# Reading an antibody interface on Actin-binding Rho-activating protein

The site on this target sets a mixed chemical problem. One helix offers charged Lys9 and Glu13 beside greasy Leu16 and Ile17. A second helix ends in Glu39, Thr40 and Tyr41, then opens into a loop, Val42 to Asn46, where nonpolar side chains sit among exposed backbone groups. A binder must cover the greasy parts without stranding the polar ones.

The target is Actin-binding Rho-activating protein, a muscle protein linked to actin and Rho signalling. The binder is an antibody Fv with a heavy chain (HC) and a light chain (LC). All structures and outcomes here are computed from models of the interface; none is measured at the bench. Residues are numbered sequentially along each chain, not by an antibody scheme.

Target sequence: MNAHSHVEKEVEELCLIIRSTGQKGEDGHVSVTFGQLFETYVTISNKVVGILLRARKHGLVRFEGEMLWQGKDDDVVITLLE

Starting binder: VH: QVQLVQSGAEVKKPGSSVKVSCKASGGTIKRYIISWVRQAPGQGLEWMGWIVPLRGETNYAQKFQGRVIITADESSNTAYMELNSLKSEDTAVYYCAKELLKKITPDIPLRVGGLDIWGQGTMVTVSS VL: DIVLTQTPLSLPVSLGDQASISCRSSQSLLSSGGNNYLHWYLQKPGQSPKLLIYKVSNRFSGVPDRFSGSGSGTDFTLKISRVEAEDLGVYFCSQDTIFRPYTFGAGTKLELK

A model of the two together, with the target as the first chain:
Amino acid sequence: MNAHSHVEKEVEELCLIIRSTGQKGEDGHVSVTFGQLFETYVTISNKVVGILLRARKHGLVRFEGEMLWQGKDDDVVITLLE
Amino acid sequence: QVQLVQSGAEVKKPGSSVKVSCKASGGTIKRYIISWVRQAPGQGLEWMGWIVPLRGETNYAQKFQGRVIITADESSNTAYMELNSLKSEDTAVYYCAKELLKKITPDIPLRVGGLDIWGQGTMVTVSS
Amino acid sequence: DIVLTQTPLSLPVSLGDQASISCRSSQSLLSSGGNNYLHWYLQKPGQSPKLLIYKVSNRFSGVPDRFSGSGSGTDFTLKISRVEAEDLGVYFCSQDTIFRPYTFGAGTKLELK
């Protein structure tokens, strides 16, 4: 399996960050709000929305909406699916 | 141990510019958030702006927009603040400071908030 | 910009007294992630400010446990349970909402009676 791309690393890091900073819900999954995650990424990457969209495509996170906009979507919940 | 060491005091004439340096040791500024804060004699603290050197991204206080330029040079591990069109009311001590970070791995610095390490300050006096 | 209002501006004390300093924000500091990015600094004469408390109530490394912070939203308090000589100076609250301008309170001078 050739999973050494920069893109794959960013998705793996996203999952680690959500796991490390989020809260465990009643369903056993860890979640963060988009606003919290966006603030966390200031020292990590300005591509967090793109990373989130790729992580969702891989079935690793769940969130509502076709896109995420800073401010407007700050309350959208990002749920880690592991 | 991280330290921020600033350039020395400067005396400037109105209308001129000043560029203050802030060199880091014991850490690498690339992933820091570096703020510049000034303090006029006998006055409180006034935030001027920050830079994230990794991204070259800056955020400036509206009061200084158009007069301040904050930059960073990764190779010298140094941040800079340049203030143009100086006036007598710009007489102040200028500080650089970094935000508190928490590393969950060597490569992932999480922002905590608060300015944990401050430079010693640089006195800039603007007089005719 | 978010305005931080500190009270009192001058706080005369005797050594061993409890001291309490208020910081009120013009807008809620509670982020969407549940954090209040409100911090406290001490500046002694001729020195750079030093971080005491970050995110309302967390003591920075090396800060004695006689310092405590509390509050949420718009109203925040710094308390010193027993003032020592080394605690004298000017205390500032600050907020650093990352994508908005950072601001400081005007300061509270803790001084001997």
């Amino acid at each position: 399996m050739n999973a050494h791309s920069h893109v794959e690393k960013e998705v793996e890091e996203l999952c680690l960050i959500i796991r490390s900073t989020g809260q465990k819900g009643e369903d056993g999954h860890v979640s963060v709000t988009f606003g919290q995650l966006f603030e966390t990424y200031v020292t990590i990457s300005n591509k967090v929305v793109g990373i989130l969209l790729r992580a969702r495509k891989h079935g690793l996170v769940r969130f509502e909406g076709e896109m995420l906009w800073q401010g407007k979507d700050d309350d959208v919940v990002i749920t880690l699916l592991e | 141990q991280v330290q921020l060491v600033q350039s020395g005091a400067e005396v400037k004439k109105p209308g001129s510019s000043v560029k203050v340096s802030c060199k880091a040791s014991g850490g690498t500024i690339k992933r820091y958030i570096i703020s510049w804060v000034r303090q006029a004699p006998g006055q409180g603290l006034e935030w001027m702006g920050w830079i994230v050197p990794l991204r070259g991204e800056t955020n400036y206080a509206q009061k200084f927009q158009g007069r301040v330029i904050i930059t960073a040079d990764e190779s010298s591990n140094t941040a800079y603040m340049e203030l143009n069109s100086l006036k007598s009311e710009d007489t102040a001590v200028y500080y650089c400071a970094k935000e508190l970070l928490k590393k969950i791995t060597p490569d992932i610095p999480l922002r905590v908030g608060g300015l944990d390490i401050w430079g010693q300050g640089t006195m800039v006096t603007v007089s005719s | 910009d978010i305005v931080l209002t500190q009270t009192p501006l001058s706080l005369p004390v005797s050594l061993g007294d409890q001291a309490s300093i208020s910081c009120r924000s013009s807008q809620s500091l509670l982020s969407s992630g549940g954090n209040n990015y409100l911090h406290w600094y001490l500046q002694k004469p001729g020195q750079s400010p030093k971080l005491l408390i970050y995110k309302v109530s967390n003591r920075f490394s090396g800060v004695p446990d006689r310092f405590s912070g509390s509050g949420s939203g718009t109203d925040f308090t710094l308390k010193i349970s027993r003032v020592e000589a080394e605690d004298l100076g000017v205390y500032f609250c600050s907020q650093d909402t990352i994508f908005r301008p950072y601001t400081f309170g005007a300061g509270t001078k803790l001084e001997l009676k």

The starting binder is the first template. A swap that improves the prediction enters the template; otherwise the template stays as it is.

## Trial 1: LC F60L

Phe60 lies in CDR-L2 and has no steady contact with the target. The swap exchanges an aromatic side chain for a smaller greasy one.

After LC F60L, how well does this binder bind?

Prediction: Probably about as well as before, so the template is unchanged. Leu60 has no steady target contact either. One hydrogen bond from HC Arg55 to the backbone of target Val42 disappears, without a clear effect. A position this remote from the target probably has little direct influence.

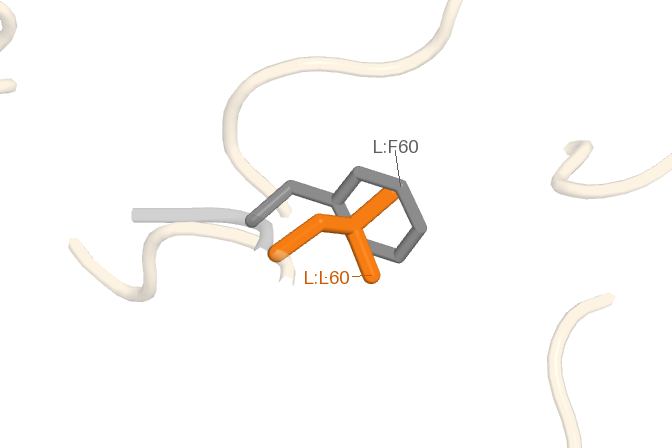
Close-up of LC F60L, with the old side chain gray and the new one orange; no target residue is close enough to be drawn. Each close-up shows one of several predicted models, with close polar atoms joined by dashes; the discussion ignores those that don't recur across predictions.

## Trial 2: HC R55N, HC L110T and LC G33Q

Three swaps come together. HC Arg55, in CDR-H2, hydrogen-bonds to the backbone of target Tyr41 and Val42 and packs against Val42 and Asn46. HC Leu110, in CDR-H3, makes only light contact with Ile17, Thr21, Thr40, Thr43 and Ile44. LC Gly33, in CDR-L1, lightly meets Thr33 and Gln36 of the target.

With HC R55N, HC L110T and LC G33Q in place, does binding to the target go down?

Prediction: Yes, it goes down, and the template stays. None of the three new side chains is placed with confidence, so their contacts cannot be read. The trial cannot say which swap does the harm.

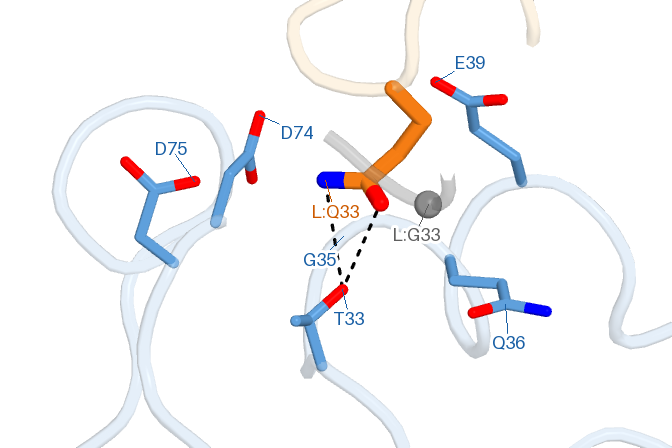
Close-up of LC G33Q with target residues Thr33, Gly35, Gln36, Glu39, Asp74 and Asp75.

## Trial 3: HC R55L

Arg55 is now swapped alone. In the template it hydrogen-bonds to the backbone of target Tyr41 and Val42 and packs on Val42 and Asn46; leucine can offer only greasy contact.

Does HC R55L weaken or strengthen the binder's grip on the target?

Prediction: It strengthens the grip, and Leu55 joins the template. Leu55 packs on target Ser45, while HC Glu57 gains a hydrogen bond to Asn46 and LC Ser32 leaves Asp74. The listed contacts alone do not explain the gain; perhaps an uncharged side chain is cheaper to bury here.

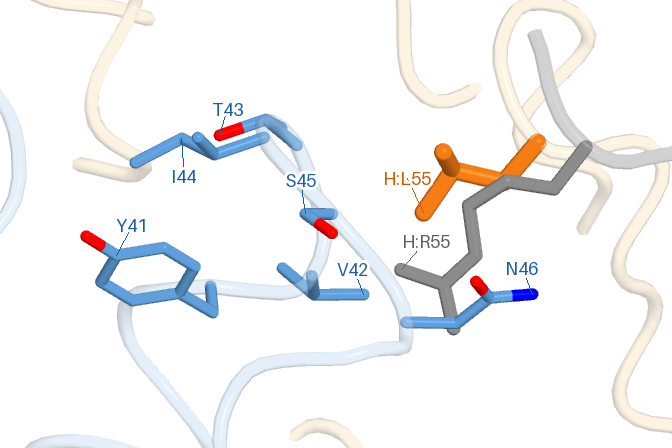
Close-up of HC R55L with target residues Tyr41, Val42, Thr43, Ile44, Ser45 and Asn46.

## Trial 4: HC W50H, HC L55A and LC T97N

Again three swaps arrive together. HC Trp50 makes slight contact with target Val42, HC Leu55 packs on Ser45, and LC Thr97, in CDR-L3, has no steady target contact.

Would HC W50H, HC L55A and LC T97N hurt how this binder sticks to the target?

Prediction: No, together they should help, and all three enter the template. Ala55 now pairs backbone to backbone with target Thr43 and packs on Ile44. Neither His50 nor Asn97 holds a steady target contact. Elsewhere on HC, Val52 reaches Thr43, Leu54 reaches Ile44 and Thr105 reaches Glu13. In exchange, HC Glu57 loses Asn46, LC Ile98 loses Glu39 and LC Phe99 loses Val42. The credit cannot be divided among the swaps.

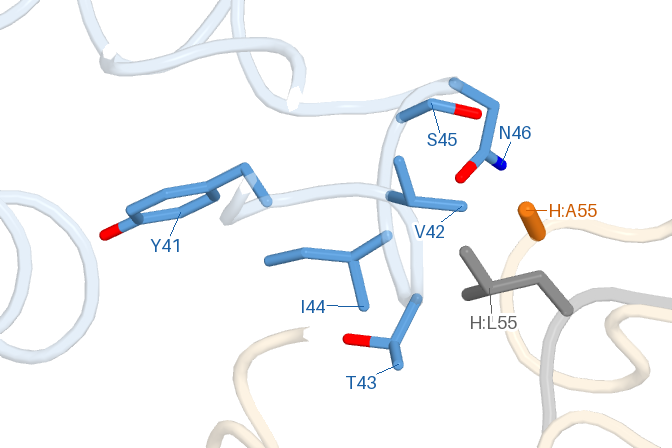
Close-up of HC L55A with target residues Tyr41, Val42, Thr43, Ile44, Ser45 and Asn46.

## Trial 5: HC A55R

This swap puts arginine back at position 55, now in the newer template. Ala55 shares a backbone-to-backbone hydrogen bond with target Thr43 and packs on Ile44.

Claim: the HC A55R variant and the template bind the target about equally. True or false?

Prediction: False; the variant binds worse, and Ala55 stays. Arg55 hydrogen-bonds to the backbone of Tyr41 and Ser45 and packs on Val42, Thr43, Ser45 and Asn46. LC Phe99 also regains Val42. Yet HC Val52 loses Thr43, and HC Thr105 loses Glu13 and Ile17. The large, charged side chain probably costs more here than its own contacts return.

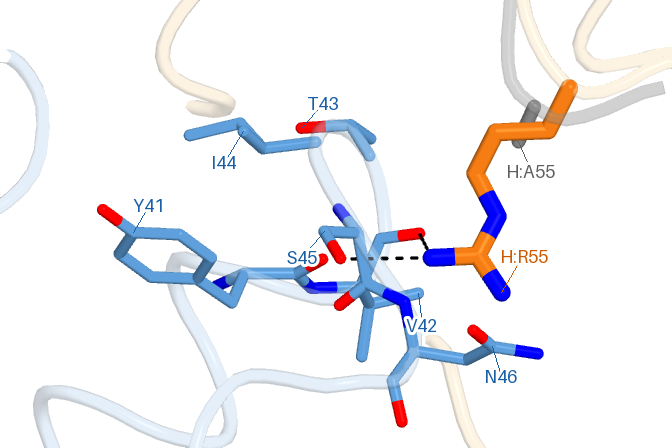
Close-up of HC A55R, the old binder laid onto the new pose, with target residues Tyr41, Val42, Thr43, Ile44, Ser45 and Asn46.

## Trial 6: HC I104L

Ile104, in CDR-H3, packs on target Ile17 and Ser20. Leucine has the same atoms in a different branching pattern.

A binder at least as good as the template is needed. Does the HC I104L variant clear that bar?

Prediction: No, it falls far short, and Ile104 stays. Leu104 keeps Ile17 and Ser20 and adds Leu16, HC Pro109 gains Val42, and LC Ile98 gains Glu39. However, HC Ile33 and Val52 both lose Thr43, and HC Leu54 loses Ile44. Since size and greasiness are matched, side-chain shape is the likely issue.

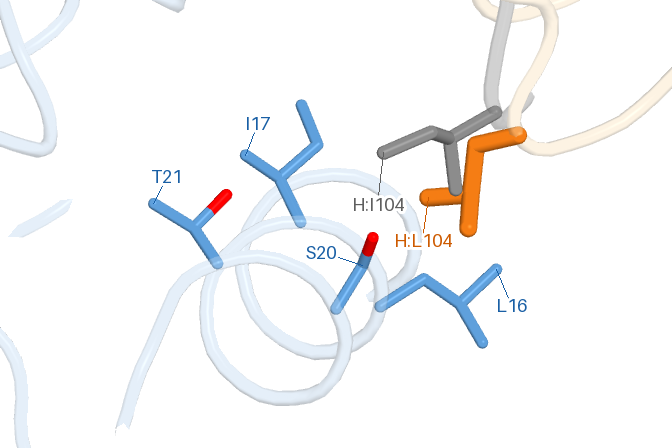
Close-up of HC I104L with target residues Leu16, Ile17, Ser20 and Thr21.

## Trial 7: HC L110R

Leu110, also in CDR-H3, packs in the current template on target Ile17, Thr40 and Tyr41. The swap brings in a longer, positively charged side chain.

After HC L110R, how well does this binder bind?

Prediction: Probably much less well than before, so Leu110 stays. Arg110 has no confidently modelled position, and the leucine's packing is not replaced. A charge is probably a poor substitute for a greasy side chain beside Ile17.

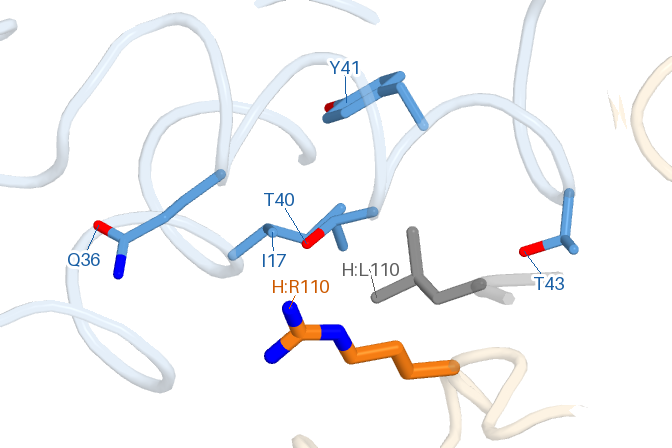
Close-up of HC L110R with target residues Ile17, Gln36, Thr40, Tyr41 and Thr43.

## Trial 8: HC I108V

Ile108, in CDR-H3, packs on target Glu13, Ile17, Tyr41 and Ile44. Valine is still greasy and branched, but one carbon smaller.

With HC I108V in place, is binding to the target going down?

Prediction: No, it goes up instead, and Val108 joins the template. Val108 keeps Ile17, Tyr41 and Ile44 and gives up only Glu13. The slimmer side chain perhaps fits the greasy patch better while leaving the charged residue alone.

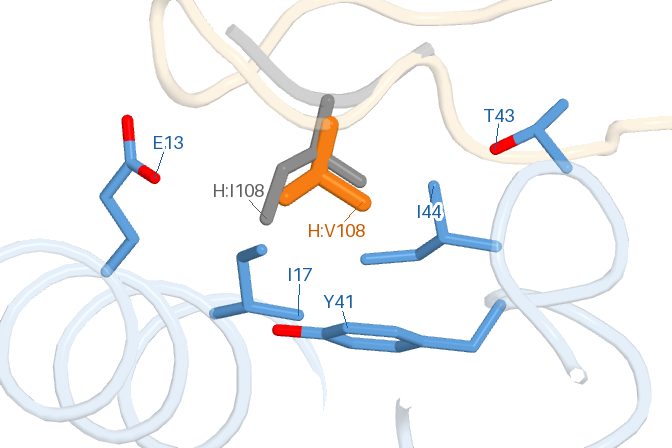
Close-up of HC I108V with target residues Glu13, Ile17, Tyr41, Thr43 and Ile44.

## Trial 9: HC L54R

Leu54, in CDR-H2, packs on target Ile44. An arginine here could also look for a partner among the target's acidic residues.

Does HC L54R weaken or strengthen the binder's grip on the target?

Prediction: It weakens the grip severely, and Leu54 stays. Arg54 does form a salt bridge with Glu13 and still packs on Ile44. HC Val108 also gains Glu13, LC Ile98 gains Thr43 and LC Phe99 gains Glu39. But HC Ala55 loses its backbone pairing with Thr43, and HC Thr105 loses Glu13 and Leu16. The new charge pair probably does not repay the cost of a charge beside Ile44.

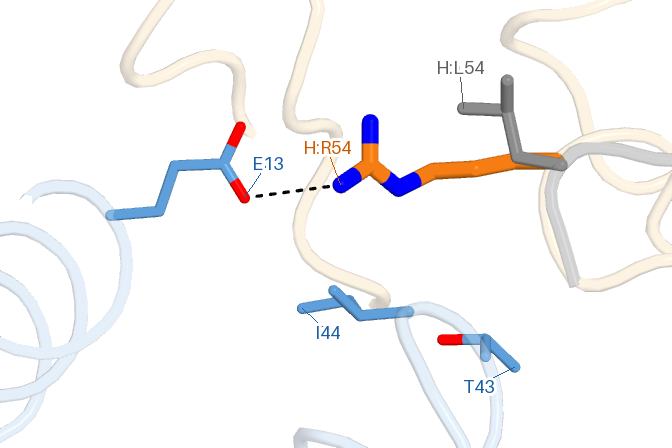
Close-up of HC L54R, the old binder laid onto the new pose, with target residues Glu13, Thr43 and Ile44.

## Trial 10: HC V52P, HC D107L and LC I98F

Three swaps are made at once. HC Val52 packs on target Thr43. HC Asp107 forms a salt bridge with Lys9, and its backbone hydrogen-bonds to Glu13, although the two acids also sit close together. LC Ile98 packs on Val42.

Would HC V52P, HC D107L and LC I98F hurt how this binder sticks to the target?

Prediction: Yes, together they are predicted to hurt badly, and none is kept. Pro52 and Leu107 have no steady target contact, while Phe98 stays on Val42 and LC Phe99 joins it there. HC Ala55 loses its backbone pairing with Thr43, HC Ile104 loses Ile17 and HC Thr105 loses Glu13. Losing the charge pair with Lys9 is a plausible part of the damage, but the swaps are not separated.

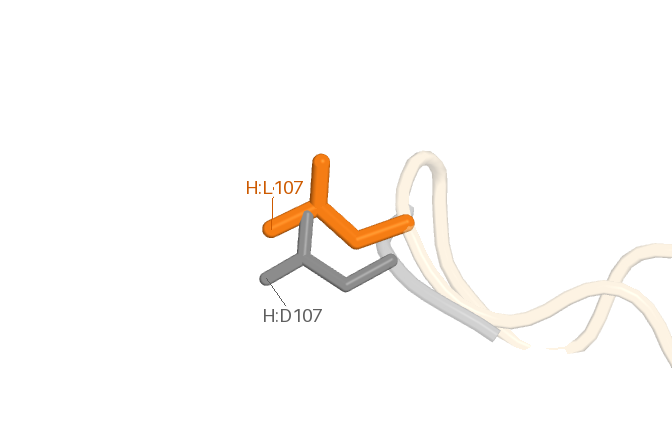
Close-up of HC D107L, the old binder laid onto the new pose; no target residue is close enough to be drawn.

## Trial 11: HC P109S

Pro109, in CDR-H3, makes a hydrogen bond to target Thr43 through its own backbone and also packs on that residue. Serine is smaller and polar.

Claim: the HC P109S variant and the template bind the target about equally. True or false?

Prediction: False; the variant binds far worse, and Pro109 stays. Ser109 only grazes Thr43, and the hydrogen bond is gone. HC Ile33 also loses Thr43, HC Leu54 shifts from Ile44 to Thr43, and HC Thr105 loses Glu13. Gains at Glu13 by HC Val108 and at Glu39 by LC Phe99 do not compensate. A small polar side chain probably cannot replace proline's greasy contact.

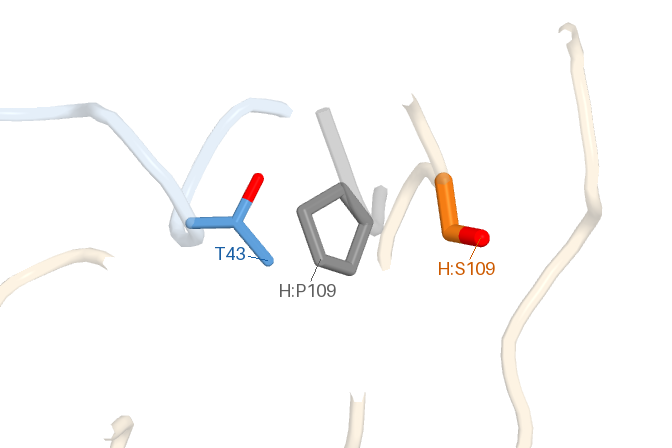
Close-up of HC P109S with target residue Thr43.

## Trial 12: LC I98W

Ile98, in CDR-L3, packs on target Val42. The swap replaces it with a much larger aromatic side chain.

A binder at least as good as the template is needed. Does the LC I98W variant clear that bar?

Prediction: Yes, and it surpasses the template, which now takes Trp98. The new residue packs on the same Val42, so the listed contacts do not explain the gain. The broader aromatic surface may simply cover more of the greasy valine.

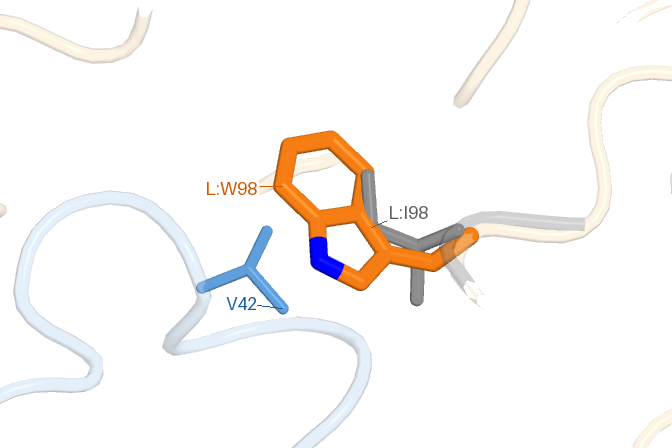
Close-up of LC I98W with target residue Val42.

## Trial 13: HC P109Q

Pro109 still packs on target Thr43 and hydrogen-bonds to it through its backbone. This time the replacement is glutamine, polar but longer than serine.

After HC P109Q, how well does this binder bind?

Prediction: Probably much less well than before, and Pro109 stays. Gln109 only skims Tyr41 and Thr43, without the hydrogen bond. HC Ile33 loses Thr43, HC Leu54 moves from Ile44 to Thr43, and HC Ile104 trades Ser20 for Leu16, while HC Val108 gains Glu13. With serine also failing, polarity looks a likelier problem than size alone.

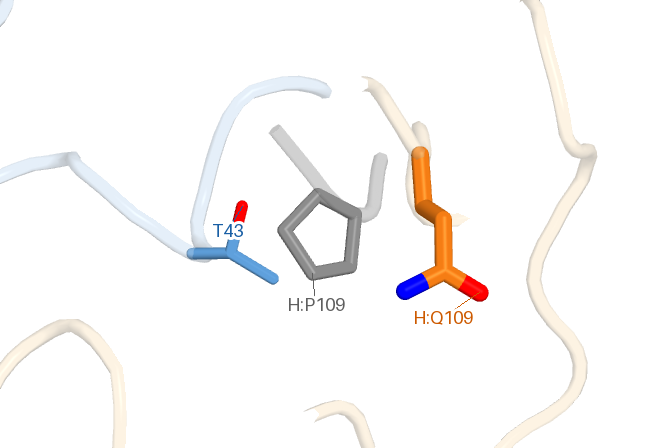
Close-up of HC P109Q with target residue Thr43.

## Trial 14: HC D107E

Asp107 forms a salt bridge with target Lys9, packs on Glu13 and hydrogen-bonds to Glu13 through its backbone. Glutamate keeps the negative charge but is one carbon longer.

With HC D107E in place, does binding to the target go down?

Prediction: Yes, it goes down, and Asp107 stays. Glu107 keeps the salt bridge and packs on both Lys9 and Glu13, but the backbone hydrogen bond is lost. Charge alone seems insufficient; the extra length probably disturbs the fit.

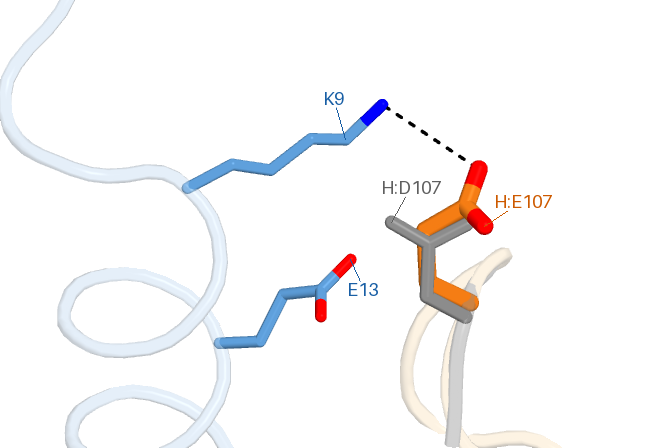
Close-up of HC D107E with target residues Lys9 and Glu13.

## Trial 15: HC E57W

Glu57, in CDR-H2, hydrogen-bonds to target Ser45. Tryptophan brings aromatic bulk and removes the charge.

Does HC E57W weaken or strengthen the binder's grip on the target?

Prediction: It weakens the grip severely, and Glu57 stays. Trp57 packs on Ser45 but does not replace the hydrogen bond. Farther off, HC Asp107 loses its backbone bond to Glu13 and HC Arg111 loses Thr40. A bulky, greasy side chain is probably a poor match for a small polar serine.

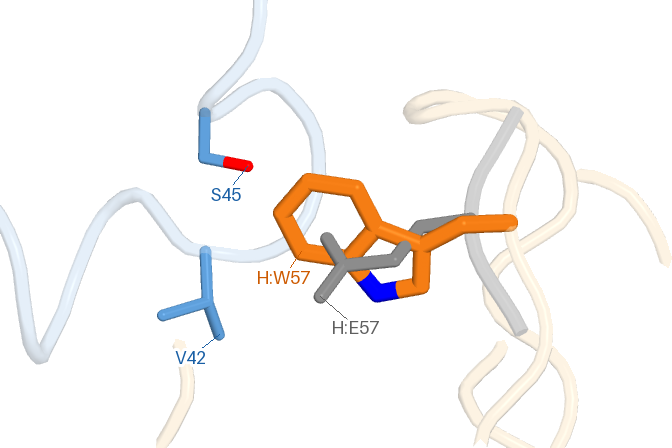
Close-up of HC E57W with target residues Val42 and Ser45.

## Trial 16: HC I33T

Ile33, in CDR-H1, packs on target Thr43. Threonine is also branched, but smaller and partly polar.

Would HC I33T hurt how this binder sticks to the target?

Prediction: Yes, it is predicted to hurt badly, and Ile33 stays. Thr33 hardly meets Thr43. HC Val108 gains Glu13, and both HC Arg111 and LC Trp98 gain Thr43, but HC Leu54 loses Ile44, HC Ala55 loses its backbone pairing and HC Glu57 loses Ser45. The lost greasy surface probably matters most.

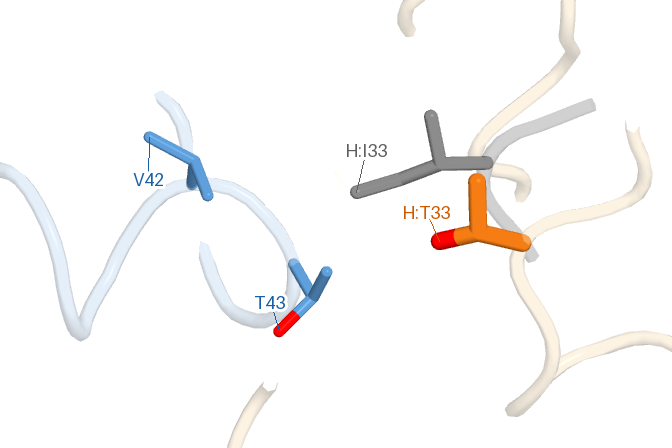
Close-up of HC I33T with target residues Val42 and Thr43.

## The final binder

The overall best is the template set in trial 12. Relative to the start, it carries HC W50H, HC R55A, HC I108V, LC T97N and LC I98W. It is predicted to bind far better than the starting binder, and its interface is modelled with confidence.

Final binder: VH: QVQLVQSGAEVKKPGSSVKVSCKASGGTIKRYIISWVRQAPGQGLEWMGHIVPLAGETNYAQKFQGRVIITADESSNTAYMELNSLKSEDTAVYYCAKELLKKITPDVPLRVGGLDIWGQGTMVTVSS VL: DIVLTQTPLSLPVSLGDQASISCRSSQSLLSSGGNNYLHWYLQKPGQSPKLLIYKVSNRFSGVPDRFSGSGSGTDFTLKISRVEAEDLGVYFCSQDNWFRPYTFGAGTKLELK

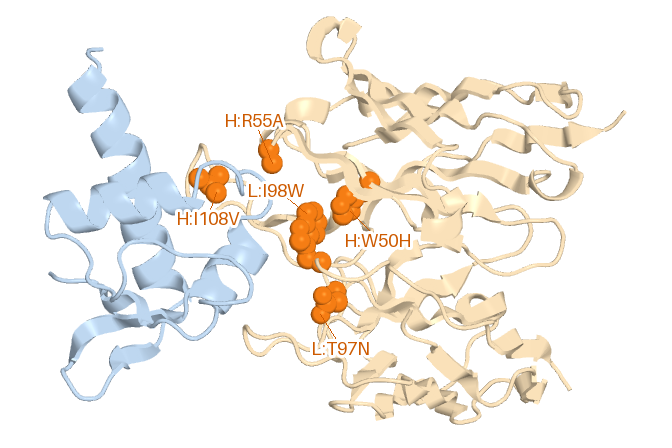
The whole final complex, with the target pale blue, the binder pale orange and the side chains that differ from the start shown as orange spheres.

## What this target wants from a binder

The predictions favor a greasy heavy-chain core whose shapes are closely matched to the site. Ile33 and Pro109 serve Thr43, Leu54 covers Ile44, and Ile104, Val108 and Leu110 line Ile17 and its neighbors. Polar or charged replacements at 33, 54, 109 and 110 are predicted to cost a great deal wherever they are tried alone. Shape counts too: leucine fails at 104, while valine improves on isoleucine at 108.

At HC 55, the predictions favor a small or greasy side chain over arginine, which loses to leucine in one template and to alanine in another. Alanine's own gain over leucine came with two other swaps, so that step remains uncertain.

Polar partners matter at the edges. HC Asp107 suits Lys9 better than the longer glutamate does, and HC Glu57 suits Ser45 better than tryptophan does. On the light chain, Trp98 over Val42 is favored over isoleucine; phenylalanine was tried only in a losing group, so it is not settled. The CDR-L1 contacts with Glu39 and Asp74 in the final model are plausible supports, but no swap tests them singly.

What to avoid, on these predictions, is a charge set into the greasy center, even when it finds a partner such as Glu13, and any swap judged only by the contacts it adds. Several losing variants gain contacts at one point while loosening the loop around Thr43 and Ile44.